User: The target is a bacterial replication protein: MAKKLPPAKDWKSREIKDWNSHTFFAYLCDAHRQRRGIDYFSAKGIKIDVSMIKRMYDEFGKEETKMFIDECLKQYRGSAQFKVATFWFMSTYMKAQVMPDVQLAMQRQKQIAVEQDDMDDIEF

The starting design is an antibody Fv: VH: QVQLVQSGAEVKKPGSSVKVSCKASGYTFTDYVMNWVRQAPGQGLEWMGWIVVGEGFKYYNPKFKGRVTITADKSTSTAYMELSSLRSEDTAVYYCAREDLEIGLDYWGQGTTVTVSS VL: DIVMTQSPDSLAVSLGERATINCRSSQSLDDDYELEFFEWYQQKPGQPPKLLIYKASTRFSGVPDRFSGSGSGTDFTLTISSLQAEDVAVYYCFHRYGALFTFGGGTKVEIK

The predicted pose of the binder on its target:
Amino acid sequence: MAKKLPPAKDWKSREIKDWNSHTFFAYLCDAHRQRRGIDYFSAKGIKIDVSMIKRMYDEFGKEETKMFIDECLKQYRGSAQFKVATFWFMSTYMKAQVMPDVQLAMQRQKQIAVEQDDMDDIEF
Amino acid sequence: QVQLVQSGAEVKKPGSSVKVSCKASGYTFTDYVMNWVRQAPGQGLEWMGWIVVGEGFKYYNPKFKGRVTITADKSTSTAYMELSSLRSEDTAVYYCAREDLEIGLDYWGQGTTVTVSS
Amino acid sequence: DIVMTQSPDSLAVSLGERATINCRSSQSLDDDYELEFFEWYQQKPGQPPKLLIYKASTRFSGVPDRFSGSGSGTDFTLTISSLQAEDVAVYYCFHRYGALFTFGGGTKVEIK
Repeated sequence: MAKKLPPAKDWKSREIKDWNSHTFFAYLCDAHRQRRGIDYFSAKGIKIDVSMIKRMYDEFGKEETKMFIDECLKQYRGSAQFKVATFWFMSTYMKAQVMPDVQLAMQRQKQIAVEQDDMDDIEF
Repeated sequence: QVQLVQSGAEVKKPGSSVKVSCKASGYTFTDYVMNWVRQAPGQGLEWMGWIVVGEGFKYYNPKFKGRVTITADKSTSTAYMELSSLRSEDTAVYYCAREDLEIGLDYWGQGTTVTVSS
Repeated sequence: DIVMTQSPDSLAVSLGERATINCRSSQSLDDDYELEFFEWYQQKPGQPPKLLIYKASTRFSGVPDRFSGSGSGTDFTLTISSLQAEDVAVYYCFHRYGALFTFGGGTKVEIK
């Protein structure tokens, strides 16, 4: 019998390849609370957030989308009007500057992994 | 009350640059996004770019191919738009417009006429 | 890039009659999604533009009841139910999603 995946909202128990938009949303909420100390609230509703998240990982990849969320939460300062770092704000106003840095970082990680995979053959 | 006051009209030669200022008052400058929009004579509105004043994030319409630079000075509550390598088709009225993220471009400056003539 | 196509380019309407302006987006977007980022602007002769409608159908503060916005799929409509003399203007649709924001080409409304 094939093993069932953990619940979609349990991001800690899923490998990134098995994350869907609801997994990413659960991650966003937890990461936001951890980094910013306040609960996440959707600007335009959860349906729109999960749709925007899915569009992003379909275009850029799931690892890139997770790193994008992490980096946006790190850079986001917040203000009286923008207390919550919403995914709507991230995708509209932060993506153009943050996503290229994420892609360069992912490219560098892949190059390091290739160099490690190219390590000399073990002499027995 | 919210007010956006732009710098005065400019006459420029092709190949030069222009820098338009937009002084904001009546609100917390760093809580909003500032947009720049231009309108050539007899033409429609053309969006140029935005800056999230508080965060510093910005984006430019690719149509301008790196000729536009948008900045903000928080200490003077003033946004700037610089357009380089001017051409005659850059003759237009240039507007700054405040963006409320929930609402849209709710307040506009009076416009700055830039004339590029050879 | 998203293209916003307005029709008609110009419109002449008698005082007190209904004016109807259409805007179509070039890309198929979710209706809920499009509604959140879709706006109408009015520009009277010699003036900067001003916001009329946001979220496709919500009137901005101070905008008269005769202005209404609606939309379905990629098609959006601005309606002036009873045209007044002060409504002579060019009307623009605007879409502000993602990094790239886009105006429609404009619709000039005149009195017949």

How does it sit?

Reply: Numbering runs sequentially along each chain. Heavy-chain Val33, Trp50, Val52, Glu99 and Leu101 gather around the target's Tyr93, while heavy-chain Glu55 reaches the target loop at Arg77. The light chain covers target Ile48, Met52 and Trp88, and both chains form salt bridges with target Lys44. All structures and outcomes here are computed, and none is confirmed by experiment.

User: What happens with asparagine in place of heavy-chain Glu55?

Reply: A large loss is predicted, and the complex cannot be modelled reliably. The glutamate lies against target Tyr76 and Arg77 and hydrogen bonds to the backbone of Arg77 and Gly78. Shorter, uncharged asparagine may be unable to hold that loop.

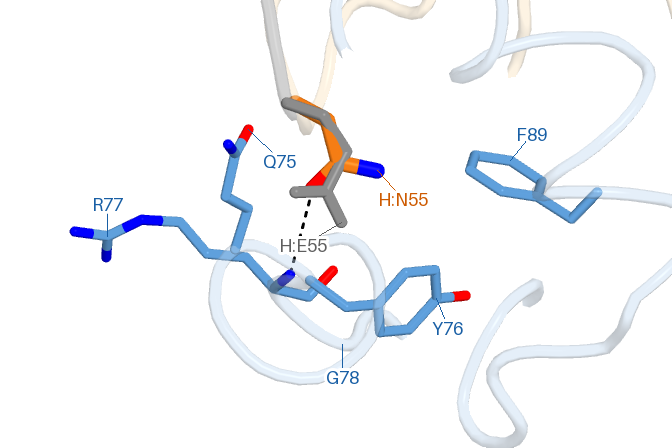
Asparagine in place of heavy-chain Glu55 near target Tyr76, Arg77 and Gly78, with the old side chain gray, the new one orange and the target blue. Here and below, any dashes link polar atoms that lie close in one sampled model; a bond that most other predictions lack is treated as absent in the text.

User: And arginine in place of heavy-chain Leu101, with proline in place of light-chain Tyr97?

Reply: This variant is predicted to strengthen binding and becomes the current lead. Arginine keeps leucine's contacts with target Phe82, Trp88 and Phe89, though not Tyr93 in this model. Proline gives up tyrosine's contact with target Met52, while light-chain Asp31 and Glu34 gain salt bridges to target Arg55. Those may contribute, but neither mutation can be credited alone.

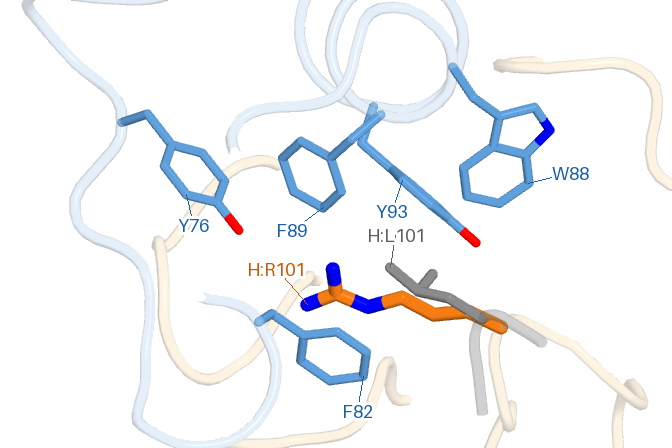
Arginine in place of heavy-chain Leu101, with target Phe82, Trp88, Phe89 and Tyr93.

User: What about isoleucine in place of heavy-chain Val52?

Reply: It is predicted to weaken binding sharply. Both side chains touch target Phe89 and Tyr93, so the contacts do not explain the drop.

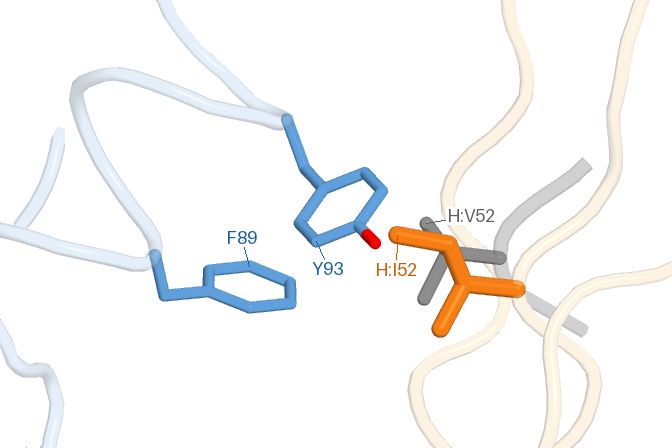
Isoleucine in place of heavy-chain Val52, beside target Phe89 and Tyr93.

User: And histidine in place of that same Val52?

Reply: That brings a predicted gain and is carried into the current lead. Histidine keeps target Phe89 and lets go of Tyr93, while light-chain Glu36 picks up target Trp88. Since isoleucine fares badly, shape may matter more than size: a flat ring could suit Phe89 better than a branched chain.

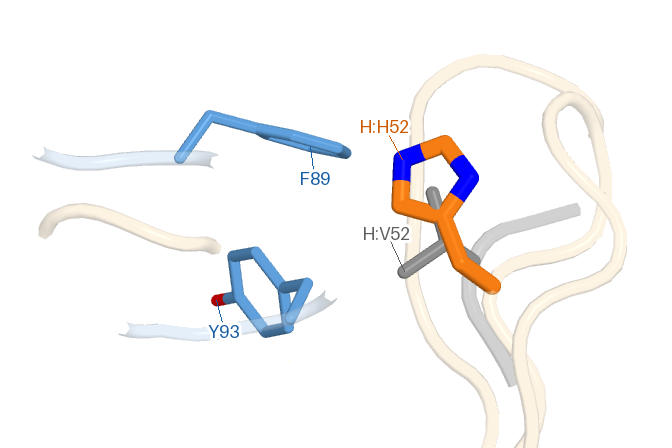
Histidine in place of heavy-chain Val52, beside target Phe89 and Tyr93.

User: Suppose we put isoleucine in place of heavy-chain Val33, leucine in place of heavy-chain Arg101 and alanine in place of light-chain Phe60?

Reply: The predicted loss is large. Isoleucine still meets target Tyr93, leucine touches the same aromatic residues as arginine, and light-chain position 60 has no stable contact either way. Light-chain Glu36 leaves target Trp88, but the contacts offer no clear cause.

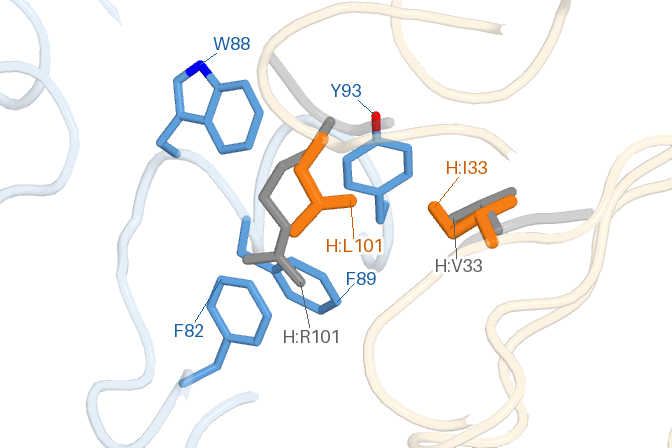
Leucine in place of heavy-chain Arg101 and isoleucine in place of heavy-chain Val33, with target Phe82, Trp88, Phe89 and Tyr93.

User: How about glycine in place of heavy-chain Asp31, threonine in place of light-chain Tyr33 and glutamine in place of light-chain Arg96?

Reply: Binding is predicted to weaken greatly, with no dependable placement of the antibody. In the current lead, the aspartate hydrogen bonds to target Ser79 and touches Phe82, while the tyrosine rests on target Met52 and Trp88 and bonds to Thr92. The arginine only grazes target Tyr93, so shrinking the other two seems the likelier cause.

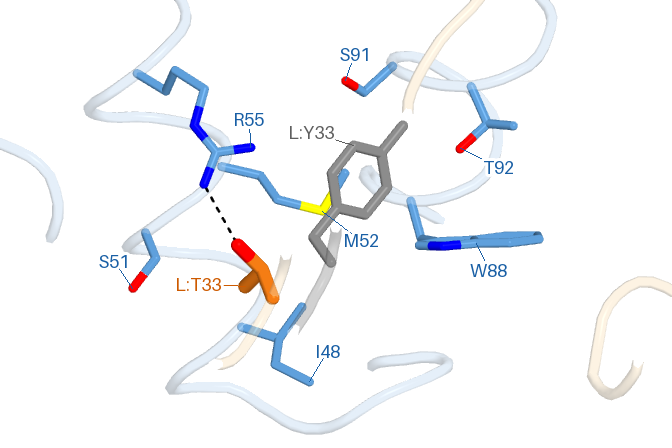
Threonine in place of light-chain Tyr33, near target Met52, Trp88 and Thr92.

User: What comes of lysine in place of heavy-chain Gly56, alanine in place of heavy-chain Tyr59 and tyrosine in place of light-chain Phe37?

Reply: A steep predicted loss. Where glycine only skims target Gln97, lysine brings a positive charge against target Arg77. Alanine gives up most of the contact with target Ala96. The new tyrosine hydrogen bonds to target Trp88 and Thr92, but light-chain Tyr33 and Glu36 lose their own bonds there. Repulsion, lost packing and displaced neighbors could all contribute.

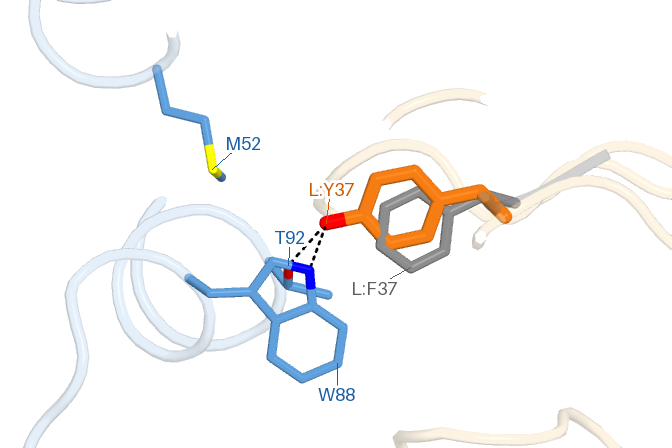
Tyrosine in place of light-chain Phe37, with target Met52, Trp88 and Thr92.

User: And leucine in place of heavy-chain Phe57, methionine in place of heavy-chain Arg101 and asparagine in place of light-chain Tyr33?

Reply: These are predicted to weaken binding severely, and the modelled pose is uncertain. The original residues cover much of the target: phenylalanine on Met94 and Gln97, arginine on the aromatic cluster, tyrosine on Met52 and Trp88. Smaller replacements may leave too little packing.

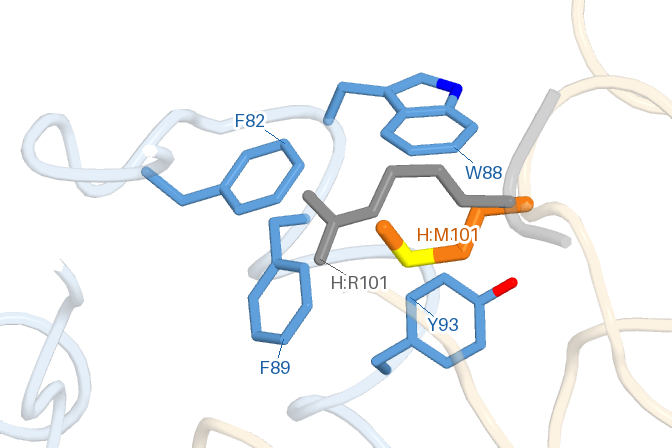
Methionine in place of heavy-chain Arg101, among target Phe82, Trp88, Phe89 and Tyr93.

User: What does lysine in place of heavy-chain Gly54 do?

Reply: The prediction is a large loss. The backbone hydrogen bond to target Arg77 survives, although light-chain Glu36 loses target Trp88. The contacts leave the cause unclear; this turn may need glycine's flexibility, or tolerate positive charge poorly beside Arg77.

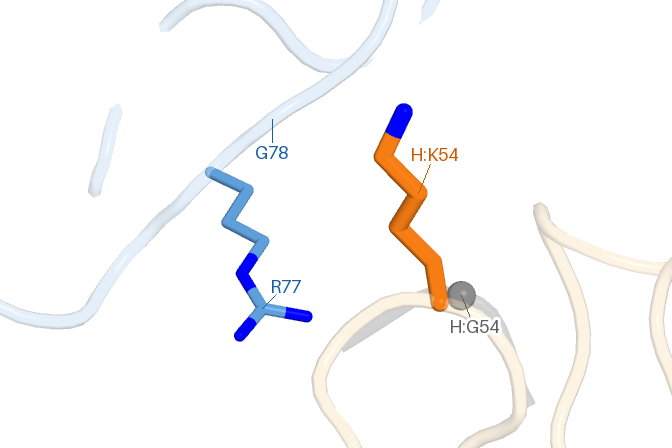
Lysine in place of heavy-chain Gly54, near target Arg77 and Gly78.

User: And serine in place of light-chain Gly98?

Reply: Predicted binding is essentially unchanged, so the current lead stays. Glycine has no lasting contact, whereas serine touches target Thr92 and hydrogen bonds to Lys95 and the Ser91 backbone. Such bonds may only repay the cost of displacing water.

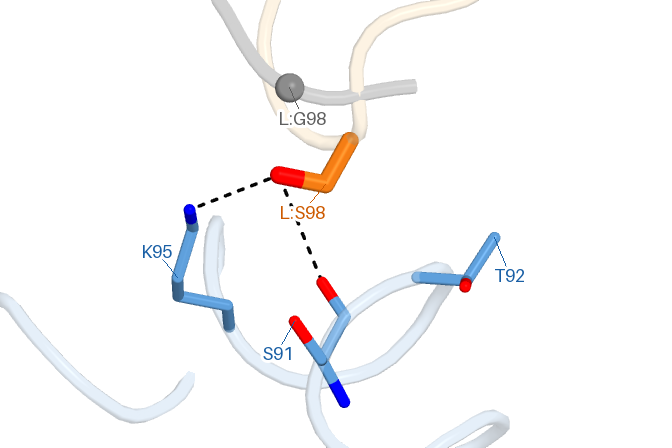
Serine in place of light-chain Gly98, with target Ser91, Thr92 and Lys95.

User: What about leucine in place of heavy-chain Asp31, glycine in place of heavy-chain Arg101 and tryptophan in place of light-chain Glu34?

Reply: Together they give a large predicted loss. Leucine keeps target Phe82 but cannot hydrogen bond to Ser79. Glycine leaves the target's aromatic cluster almost uncovered, and tryptophan touches target Arg55 without the salt bridge. Any of these could be costly.

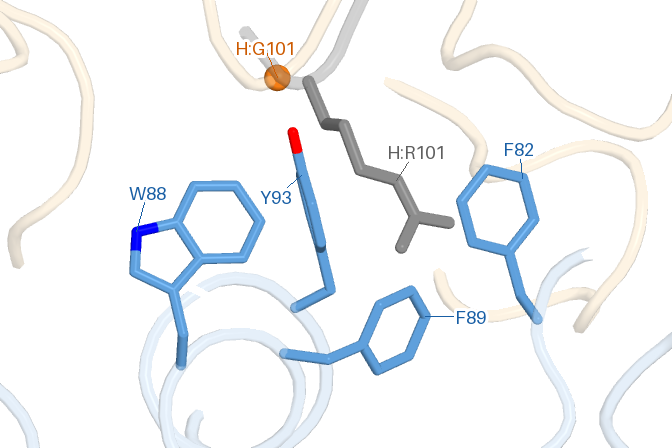
Glycine in place of heavy-chain Arg101, facing target Phe82, Trp88, Phe89 and Tyr93.

User: And serine in place of heavy-chain Asp31, with phenylalanine in place of heavy-chain Tyr59?

Reply: The pair is predicted to weaken binding. Serine trades target Ser79 and Phe82 for a hydrogen bond to Gln81. Phenylalanine keeps target Ala96, but nearby heavy-chain Phe57 loses target Gln97. Either shift might be responsible.

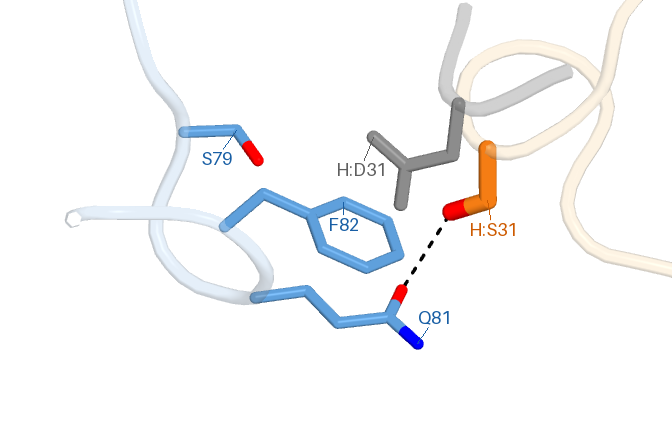
Serine in place of heavy-chain Asp31, with target Ser79, Gln81 and Phe82.

User: In the light chain, what about phenylalanine in place of Leu29, isoleucine in place of Phe37 and serine in place of Gly98?

Reply: This is a predicted gain, and all three enter the current lead. Phenylalanine reaches target Arg55, which leucine does not hold. Isoleucine keeps target Trp88 but releases Thr92, whose backbone now bonds to that of light-chain Ala99. Serine again bonds to target Ser91 and Lys95. These apparently outweigh losses such as light-chain Asp31's salt bridge to target Arg55. Serine alone makes no difference, so the gain probably needs at least one of the others.

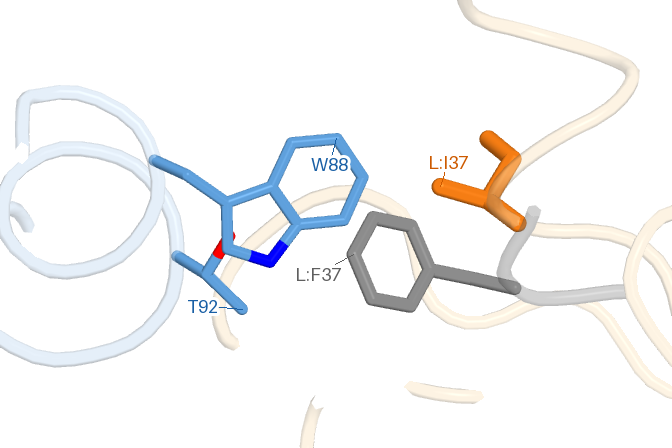
Isoleucine in place of light-chain Phe37, beside target Trp88 and Thr92.

User: In the heavy chain, what about glutamine in place of Gly54, asparagine in place of Glu55 and tryptophan in place of Phe57?

Reply: Binding is predicted to weaken substantially. Glutamine retains the backbone bond to target Arg77, and tryptophan adds target Phe89 to Met94 and Gln97. However, asparagine loses glutamate's hold on the target loop, and heavy-chain Asp31 slips off target Ser79 and Phe82. The asparagine is a likely contributor, given its effect alone.

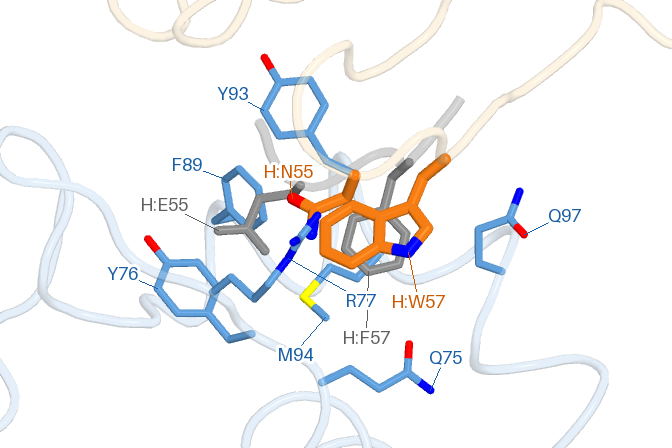
Tryptophan in place of heavy-chain Phe57 and asparagine in place of heavy-chain Glu55, near target Arg77, Phe89, Met94 and Gln97.

User: And leucine in place of light-chain Ile37?

Reply: A loss is predicted. Leucine only brushes target Trp88, where isoleucine sits snugly. Salt bridges to target Arg55 return, but light-chain Phe29, Glu36 and Ala99 lose contacts with target Arg55, Ile48 and Thr92, respectively. Branching at this position may help set how the surrounding loops lie.

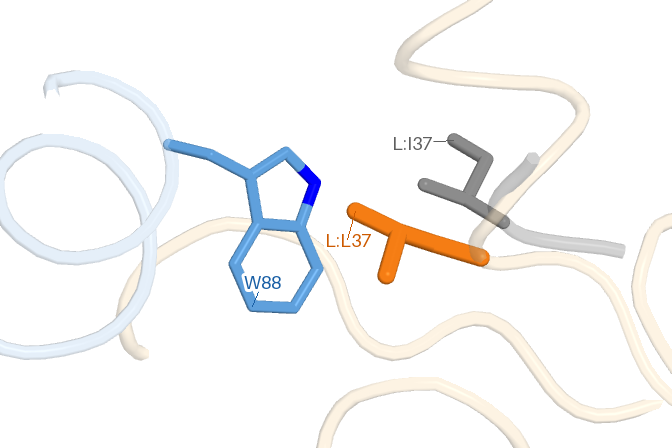
Leucine in place of light-chain Ile37, beside target Trp88.

User: Which design comes out best overall?

Reply: The one with heavy-chain His52 and Arg101 and light-chain Phe29, Ile37, Pro97 and Ser98. It is predicted to bind far more strongly than the start, with a confidently modelled interface.

Its sequence is: VH: QVQLVQSGAEVKKPGSSVKVSCKASGYTFTDYVMNWVRQAPGQGLEWMGWIHVGEGFKYYNPKFKGRVTITADKSTSTAYMELSSLRSEDTAVYYCAREDREIGLDYWGQGTTVTVSS VL: DIVMTQSPDSLAVSLGERATINCRSSQSFDDDYELEIFEWYQQKPGQPPKLLIYKASTRFSGVPDRFSGSGSGTDFTLTISSLQAEDVAVYYCFHRPSALFTFGGGTKVEIK

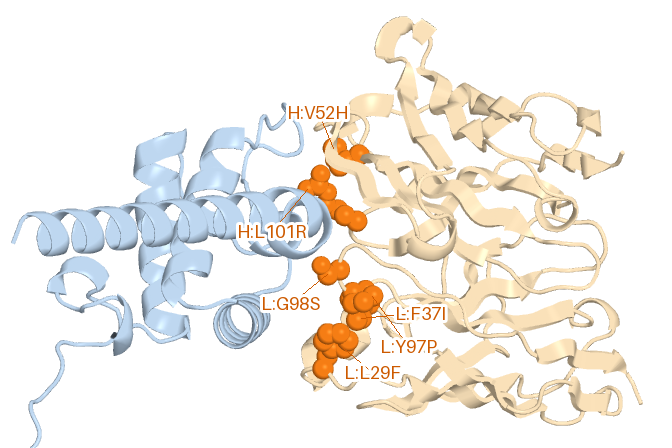
The final complex, with the target pale blue, the binder pale orange and side chains that differ from the start as orange spheres.

User: So what does this target want from a binder?

Reply: The predictions favor covering its aromatic cluster of Phe82, Trp88, Phe89 and Tyr93 while holding the Arg77 loop. Single mutations give the firmest evidence: glutamate at heavy-chain 55, glycine at heavy-chain 54, histidine at heavy-chain 52, and isoleucine over leucine at light-chain 37.

More tentatively, combined mutations support long arginine at heavy-chain 101, aspartate at heavy-chain 31, and aromatic residues at heavy-chain 57 and 59 and light-chain 29 and 33. Acidic residues at heavy-chain 102 and light-chain 36 pair with target Lys44, though neither is varied.

The predictions argue against adding lysine beside target Arg77, stripping large side chains from the aromatic cluster, and assuming that an extra hydrogen bond or a near-identical hydrophobic residue will help.